Side-chain swaps in a minibinder against a Psittacicella HscB homolog

The starting design is a 64-residue minibinder that rests its first and third helices against a largely helical patch of the co-chaperone protein HscB homolog from Psittacicella. Nothing here was measured: every structure and outcome is a computed prediction.

Target sequence: MNAVVEKVLMFNPFAILGLDEDFVLDSAKLENNYLELMKQYHPDKIAAQGDDSKQKLEITLKSQQINDAYNIVKDDIKRAQALIDLKKQQAHFDETIAKKDNEFIFTQLEMREAVANLAQIYDESKMAAIKQKALDDKQQNLQALTQALAEQNLELAQKLVYRLQFLSKLQTDIATVEEDQLFA

Starting design: SKLYMIRRKIEIPEKIFPEKFRPDLKKIIDKVQEFLDEGLDDSEEAGNEVLDDFSDLFEKVMND

Backbone model:
Amino acid sequence: MNAVVEKVLMFNPFAILGLDEDFVLDSAKLENNYLELMKQYHPDKIAAQGDDSKQKLEITLKSQQINDAYNIVKDDIKRAQALIDLKKQQAHFDETIAKKDNEFIFTQLEMREAVANLAQIYDESKMAAIKQKALDDKQQNLQALTQALAEQNLELAQKLVYRLQFLSKLQTDIATVEEDQLFA
Amino acid sequence: SKLYMIRRKIEIPEKIFPEKFRPDLKKIIDKVQEFLDEGLDDSEEAGNEVLDDFSDLFEKVMND
Repeated sequence: MNAVVEKVLMFNPFAILGLDEDFVLDSAKLENNYLELMKQYHPDKIAAQGDDSKQKLEITLKSQQINDAYNIVKDDIKRAQALIDLKKQQAHFDETIAKKDNEFIFTQLEMREAVANLAQIYDESKMAAIKQKALDDKQQNLQALTQALAEQNLELAQKLVYRLQFLSKLQTDIATVEEDQLFA
Repeated sequence: SKLYMIRRKIEIPEKIFPEKFRPDLKKIIDKVQEFLDEGLDDSEEAGNEVLDDFSDLFEKVMND
């Protein structure tokens, strides 16, 4: 019971990696802490356990836990969502309000229509303008998300995480269209 | 109307949508046409439902 309860209570990717629960990431600390943990729990340690099945399982589970935590904290979207999820255990939160964002979705459709048109008839000036607007929108969203998390405004933070998913995908899609024109 | 504008933006081929999800996108386009056939051209509720459906589909694309 205690080991299972401790694993459930300790599923906090920041705690697993020895990091503060902050959205602003110290990348060097993340990489150094991850490396140190993997030296202790790397799968190569399994062979060193001989026939101790319990110890082999513990190393395997711990190694998986460390990798899962790393993948969550490394990614801006997953890191923000993890912070929201940790805070929700302590406060009331209406998720339906966070997902209602139809005016933002409409603006995303407008941007995607413009990108699709550039895929058909490329215009360097329009591409530069769309790239800059997508960057500015994402940066404004990240600044607002940082502030919302610092103020523990979890409903706004959740809305800004949903927006960030669209904004990040749009950047990727713009890059794909631009790259395709270079090799046409 | 808003609903016509939404349909046009969705119907433009999206090379950024995987073929795996094109049937789901077509379902949304068909729903828009059903709303238009019902005379809901200017309905905010119909337009918002389509935008919600698109948002849900796009979330599936991003999580795939």

On binder helix 1, M5 and I6 lie against target F106, I10 meets target L109, and I12 touches target E113. Binder K9 stretches across target F106, L109 and E110 and, like binder R8, forms a salt bridge with target E113. Farther along, binder K15 pairs with target D180.

On helix 3, binder N48 hydrogen-bonds to target N102, while binder L51, F54 and S55 together cover target I105, F106 and L109. Binder F58 and M62 gather around target F166 and K169. This design is the first running best.

Design 1. When introduced into this binder, S55→T + F58→K + E59→K is predicted to impair binding. Binder F58 had nestled among target R112, F166 and K169, so a lysine there plausibly trades hydrophobic contact for charge repulsion. The variant cannot be placed reliably on the target, however, and the effects of the three swaps cannot be separated.

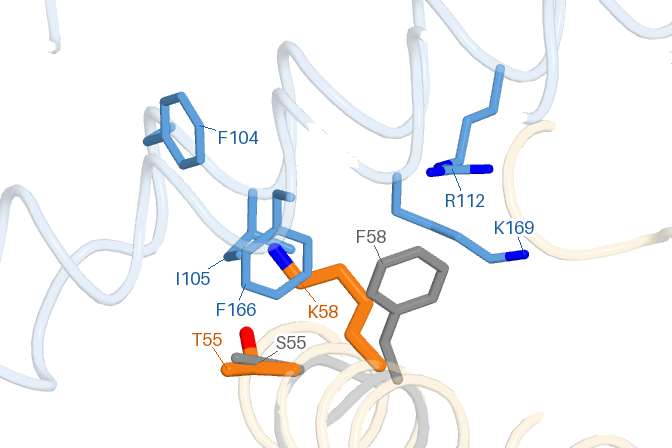
F58→K and S55→T overlaid on the earlier pose near target I105, R112, F166 and K169, with old side chains gray, new ones orange and target residues blue. Only one of the repeated predictions is pictured each time, with dashes for its possible hydrogen bonds; the description keeps to bonds found in a majority of the models.

Design 2. K9→F + I12→M + K15→R is expected to be highly detrimental to binding relative to the running best. Phenylalanine cannot reproduce the salt bridge from binder K9 to target E113. That is one possible cost, but with no dependable pose and two other swaps present, it remains a guess.

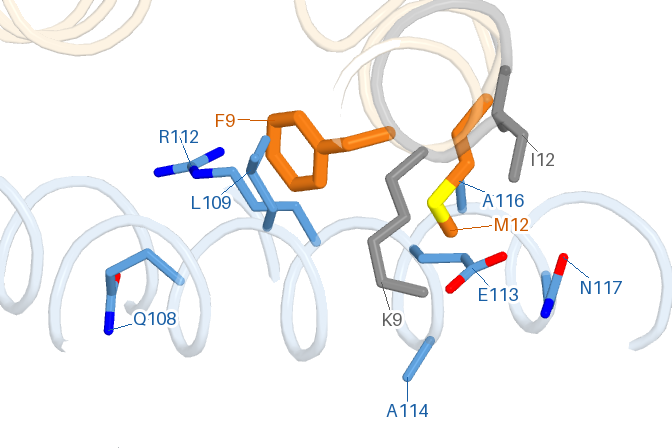
K9→F and I12→M overlaid on the earlier pose, with target L109, R112, E113 and A116.

Design 3. For K15→R alone, predicted affinity falls steeply from the running best, so this swap could account for the previous result. Binder K15 formed a salt bridge with target D180, and arginine keeps the charge while changing its shape and reach. No clear binding arrangement emerges to explain so large a loss.

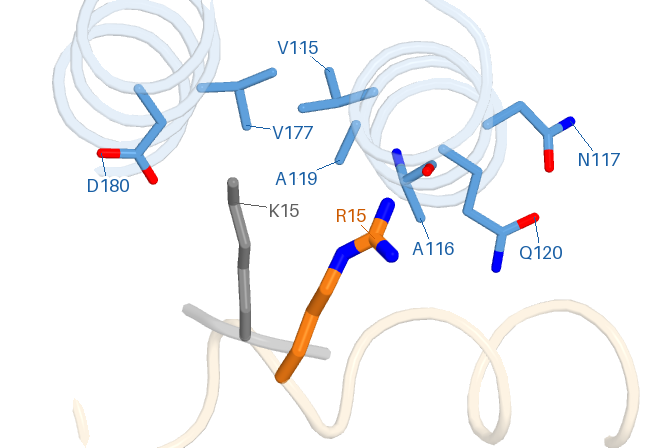
K15→R overlaid on the earlier pose, with target A116, Q120, V177 and D180.

Design 4. After E14→G, modelled binding is worse than that of the running best. Binder E14 had no lasting contact with the target, and the variant's placement is uncertain. Glycine's flexibility may loosen helix 1, which would affect the interface indirectly.

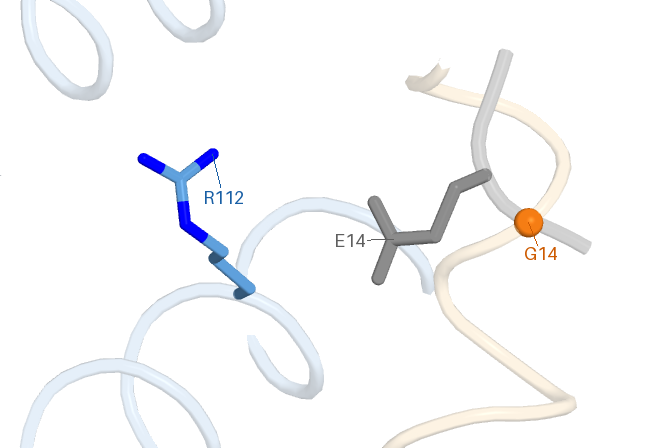
E14→G, shown with target R112.

Design 5. Our model suggests that I12→T enhances recognition of the target. Both side chains rest on target E113, so the contacts alone do not explain the gain. A smaller, more polar residue may be a better neighbor for that charged glutamate. The design carrying T12 becomes the running best.

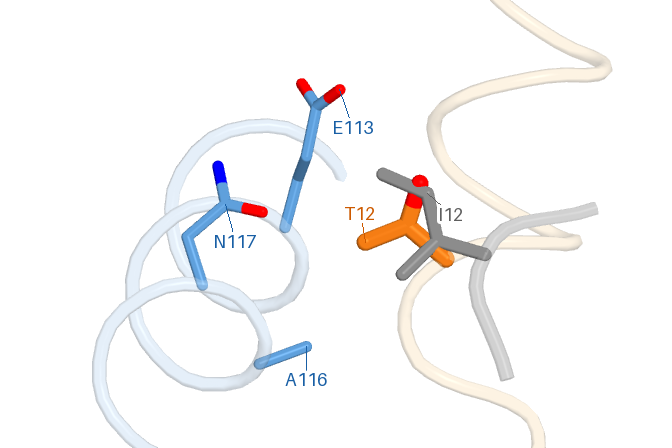
I12→T, shown with target E113, A116 and N117.

Design 6. Introducing F58→Y is predicted to weaken binding. The tyrosine keeps the ring's contacts with target R112, F166 and K169 and adds hydrogen bonds to target R112 and D173. Those bonds may not repay the cost of stripping water from the polar groups involved, and the swap is dropped.

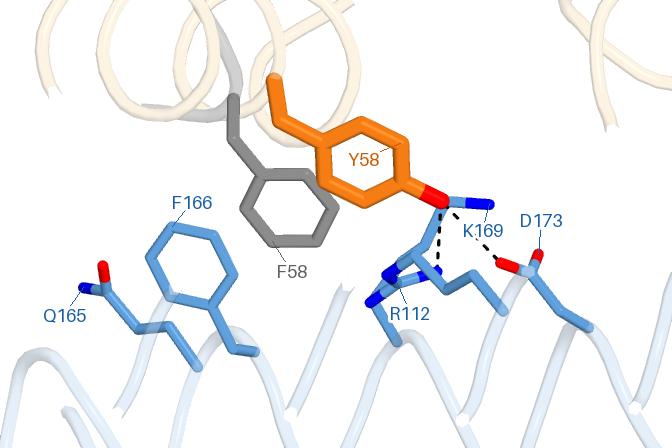
F58→Y, shown with target R112, F166, K169 and D173.

Design 7. Relative to the running best, I10→F is expected to do severe harm to binding. The new ring still meets target L109, but the binder shifts. Its R8 loses the salt bridge to target E113, and its K9 leaves target F106 and L109. New contacts, including binder I16 with target R112 and binder F17 with target L109, apparently fail to compensate. The ring may be too bulky for the original fit.

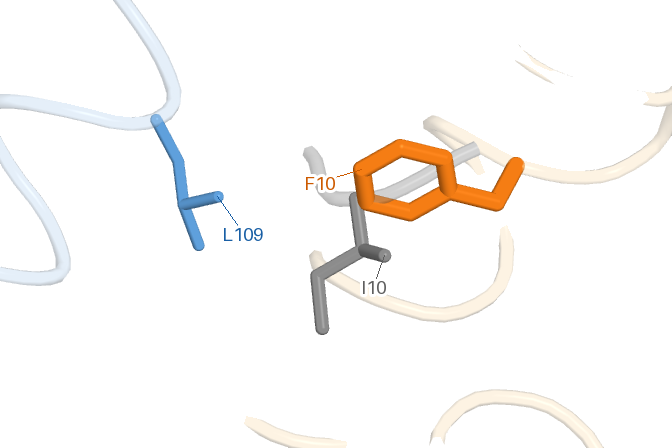
I10→F beside target L109, with the old binder overlaid on the new pose.

Design 8. With M5→K, computed affinity declines sharply from the running best. Binder M5 only grazes target F106 in that design, whereas the lysine lies against it. Yet the pose moves, separating binder K9 from target F106, binder T12 from target E113 and binder P13 from target R112. Other contacts form, but unseating helix 1 seems to outweigh them.

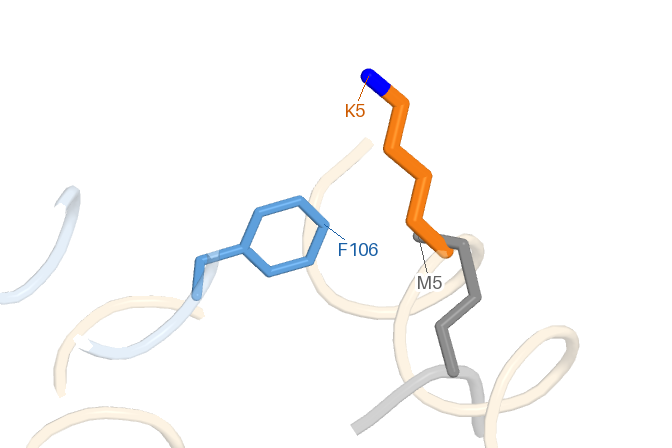
M5→K, shown with target F106.

Design 9. Binding after N48→L is predicted to be weaker than that of the running best. Leucine still touches target N102, but a backbone hydrogen bond between the two positions disappears. A polar residue here probably sits better against the target's amide and helps preserve the local geometry.

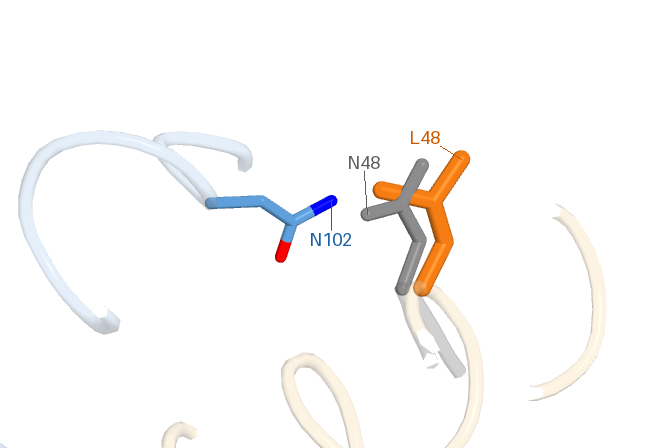
N48→L, shown with target N102.

Design 10. The model suggests that V61→Y hinders recognition of the target. Binder V61 made no consistent contact, while the tyrosine reaches target K169 and hydrogen-bonds to target D173. Binder M62 also gains target F166, but binder P13 loses target A116. The cause of the decline is unclear, though once again a tyrosine bonded to target D173 brings no net benefit.

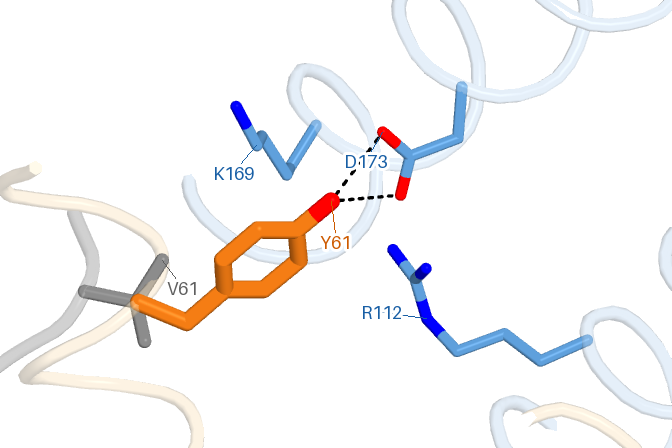
V61→Y, shown with target R112, K169 and D173.

Design 11. Brought in together, I10→W + P13→R + F58→I are predicted to impair binding greatly. No trustworthy pose results, so any reason is tentative. Tryptophan may crowd target L109, as phenylalanine seemed to, and arginine puts a positive charge where binder P13 lay against target R112 and A116. The running best still carries only I12→T.

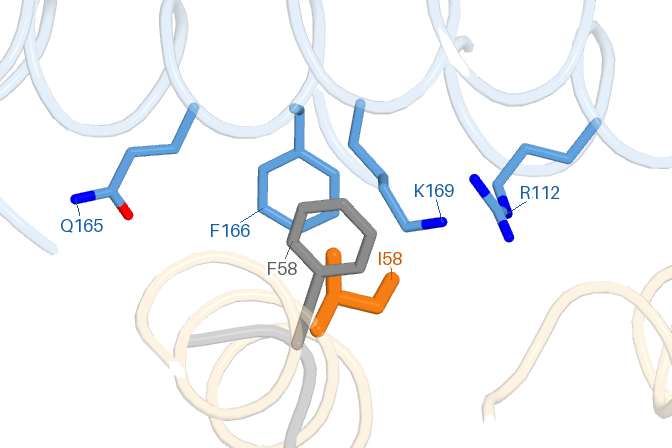
F58→I overlaid on the earlier pose, with target R112, Q165, F166 and K169.

Design 12. S55→A is expected to benefit binding relative to the running best. Alanine keeps serine's contact with target I105, and binder M62 now settles against target F166. Removing a hydroxyl beside a hydrophobic side chain plausibly helps, as may alanine's preference for helices. A55 joins T12 in the running best.

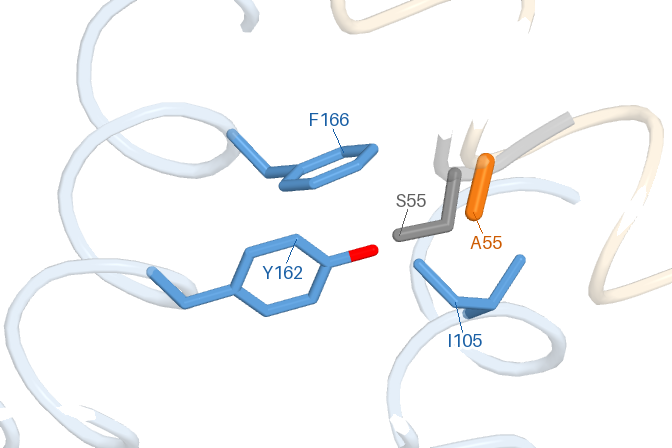
S55→A, shown with target I105, Y162 and F166.

Design 13. For P13→V + D52→S + F58→M, predicted affinity improves on the running best. Binder V13 keeps target R112 and exchanges target A116 for E113, while binder I16 gains target V115. Binder S52 gives up the aspartate's hydrogen bond to target N102, and binder M58 holds target R112 and F166 but not K169. Replacing proline may ease helix 1, and methionine may adapt well to its site, but no single swap can be credited. All three are carried forward.

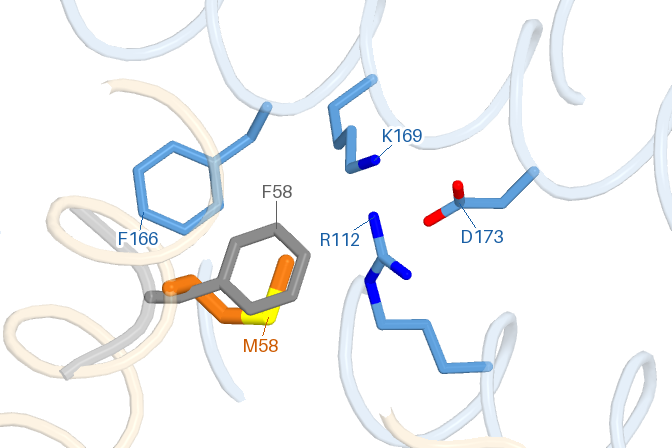
F58→M, shown with target R112, F166, K169 and D173.

Design 14. After N48→T + L51→D + M62→A, modelled binding is far worse than that of the running best. Binder L51 had covered target N102, I105 and F106, whereas aspartate only brushes the first two. Binder T48 lacks the hydrogen bond to target N102, binder A62 falls short of target Q165 and F166, and binder E59 parts from target Y162. A charge facing the hydrophobic patch is a likely culprit, though all three swaps shed contacts.

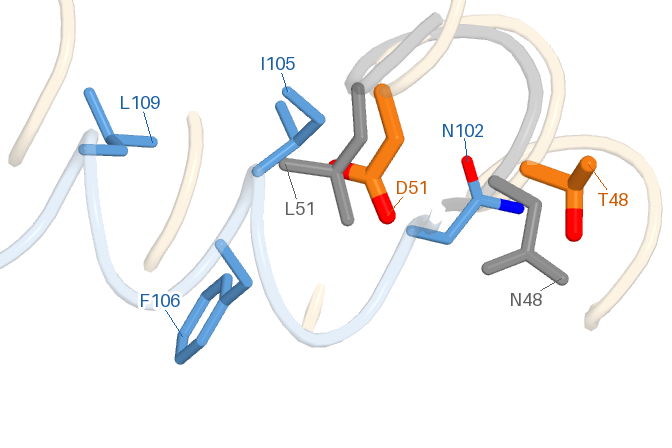
L51→D and N48→T, shown with target N102, I105, F106 and L109.

Design 15. Our model suggests that F54→Y leaves recognition of the target about the same. The ring stays on target L109 and also reaches target I105, while binder K2 picks up target F106. The shared aromatic ring probably does the useful work, and the running best keeps F54.

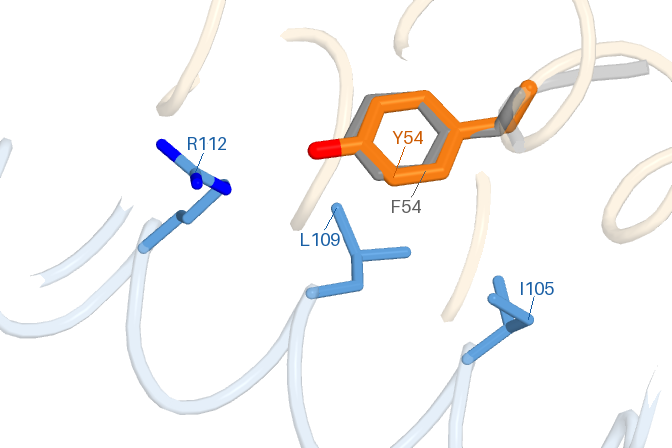
F54→Y, shown with target I105, L109 and R112.

Design 16. When introduced into this binder, E59→M has essentially no predicted effect on binding. Methionine loses the glutamate's hydrogen bond to target Y162 but stays against that residue and adds target F166. The polar and hydrophobic contributions may roughly cancel, and binder E59 is retained.

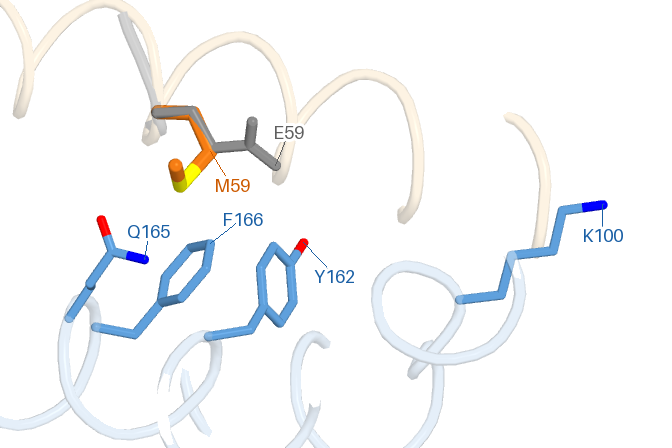
E59→M, shown with target K100, Y162, Q165 and F166.

The overall best is design 13, which carries I12→T + P13→V + D52→S + S55→A + F58→M. It is predicted to bind far better than the starting design, and its interface is modelled with confidence.

Final design: SKLYMIRRKIETVEKIFPEKFRPDLKKIIDKVQEFLDEGLDDSEEAGNEVLSDFADLMEKVMND

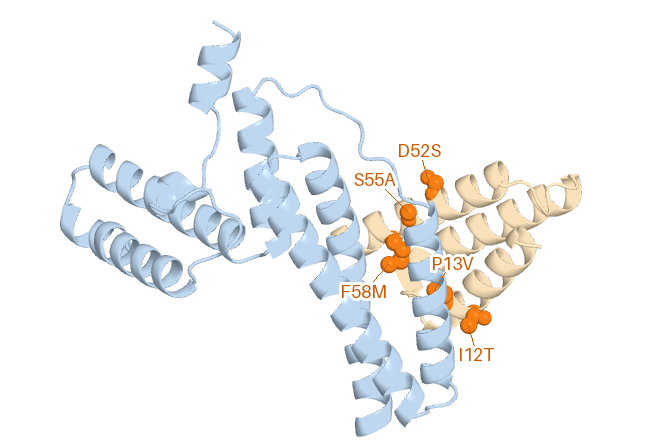
The whole final complex, with the target pale blue, the binder pale orange and the side chains changed from the start as orange spheres.

The predictions favor a binder that covers target I105, F106 and L109 with well-fitted hydrophobic side chains: M5, I6 and I10 on helix 1, and L51, an aromatic residue at 54 and a small alanine at 55 on helix 3. Binder M58 and M62 extend that cover to target F166, while position 59 accepts either glutamate or methionine against target Y162.

Around this core, the favored design pairs binder K9 with target E113, binder N48 with target N102 and binder D56 with target K100. Threonine is preferred to isoleucine at binder position 12, and binder V13, S52 and M58 are supported only as a set. Lysine fares much better than arginine at binder position 15 in the starting design, although it ends up against target Q120 rather than D180.

The predictions argue against extra bulk at binder position 10, lysine at 5, glycine at 14, leucine at 48, tyrosine at 58 or 61, and probably a charge at 51 or 58. On this target, they reward modest side chains that keep both helices seated more than larger ones that reach for extra hydrogen bonds.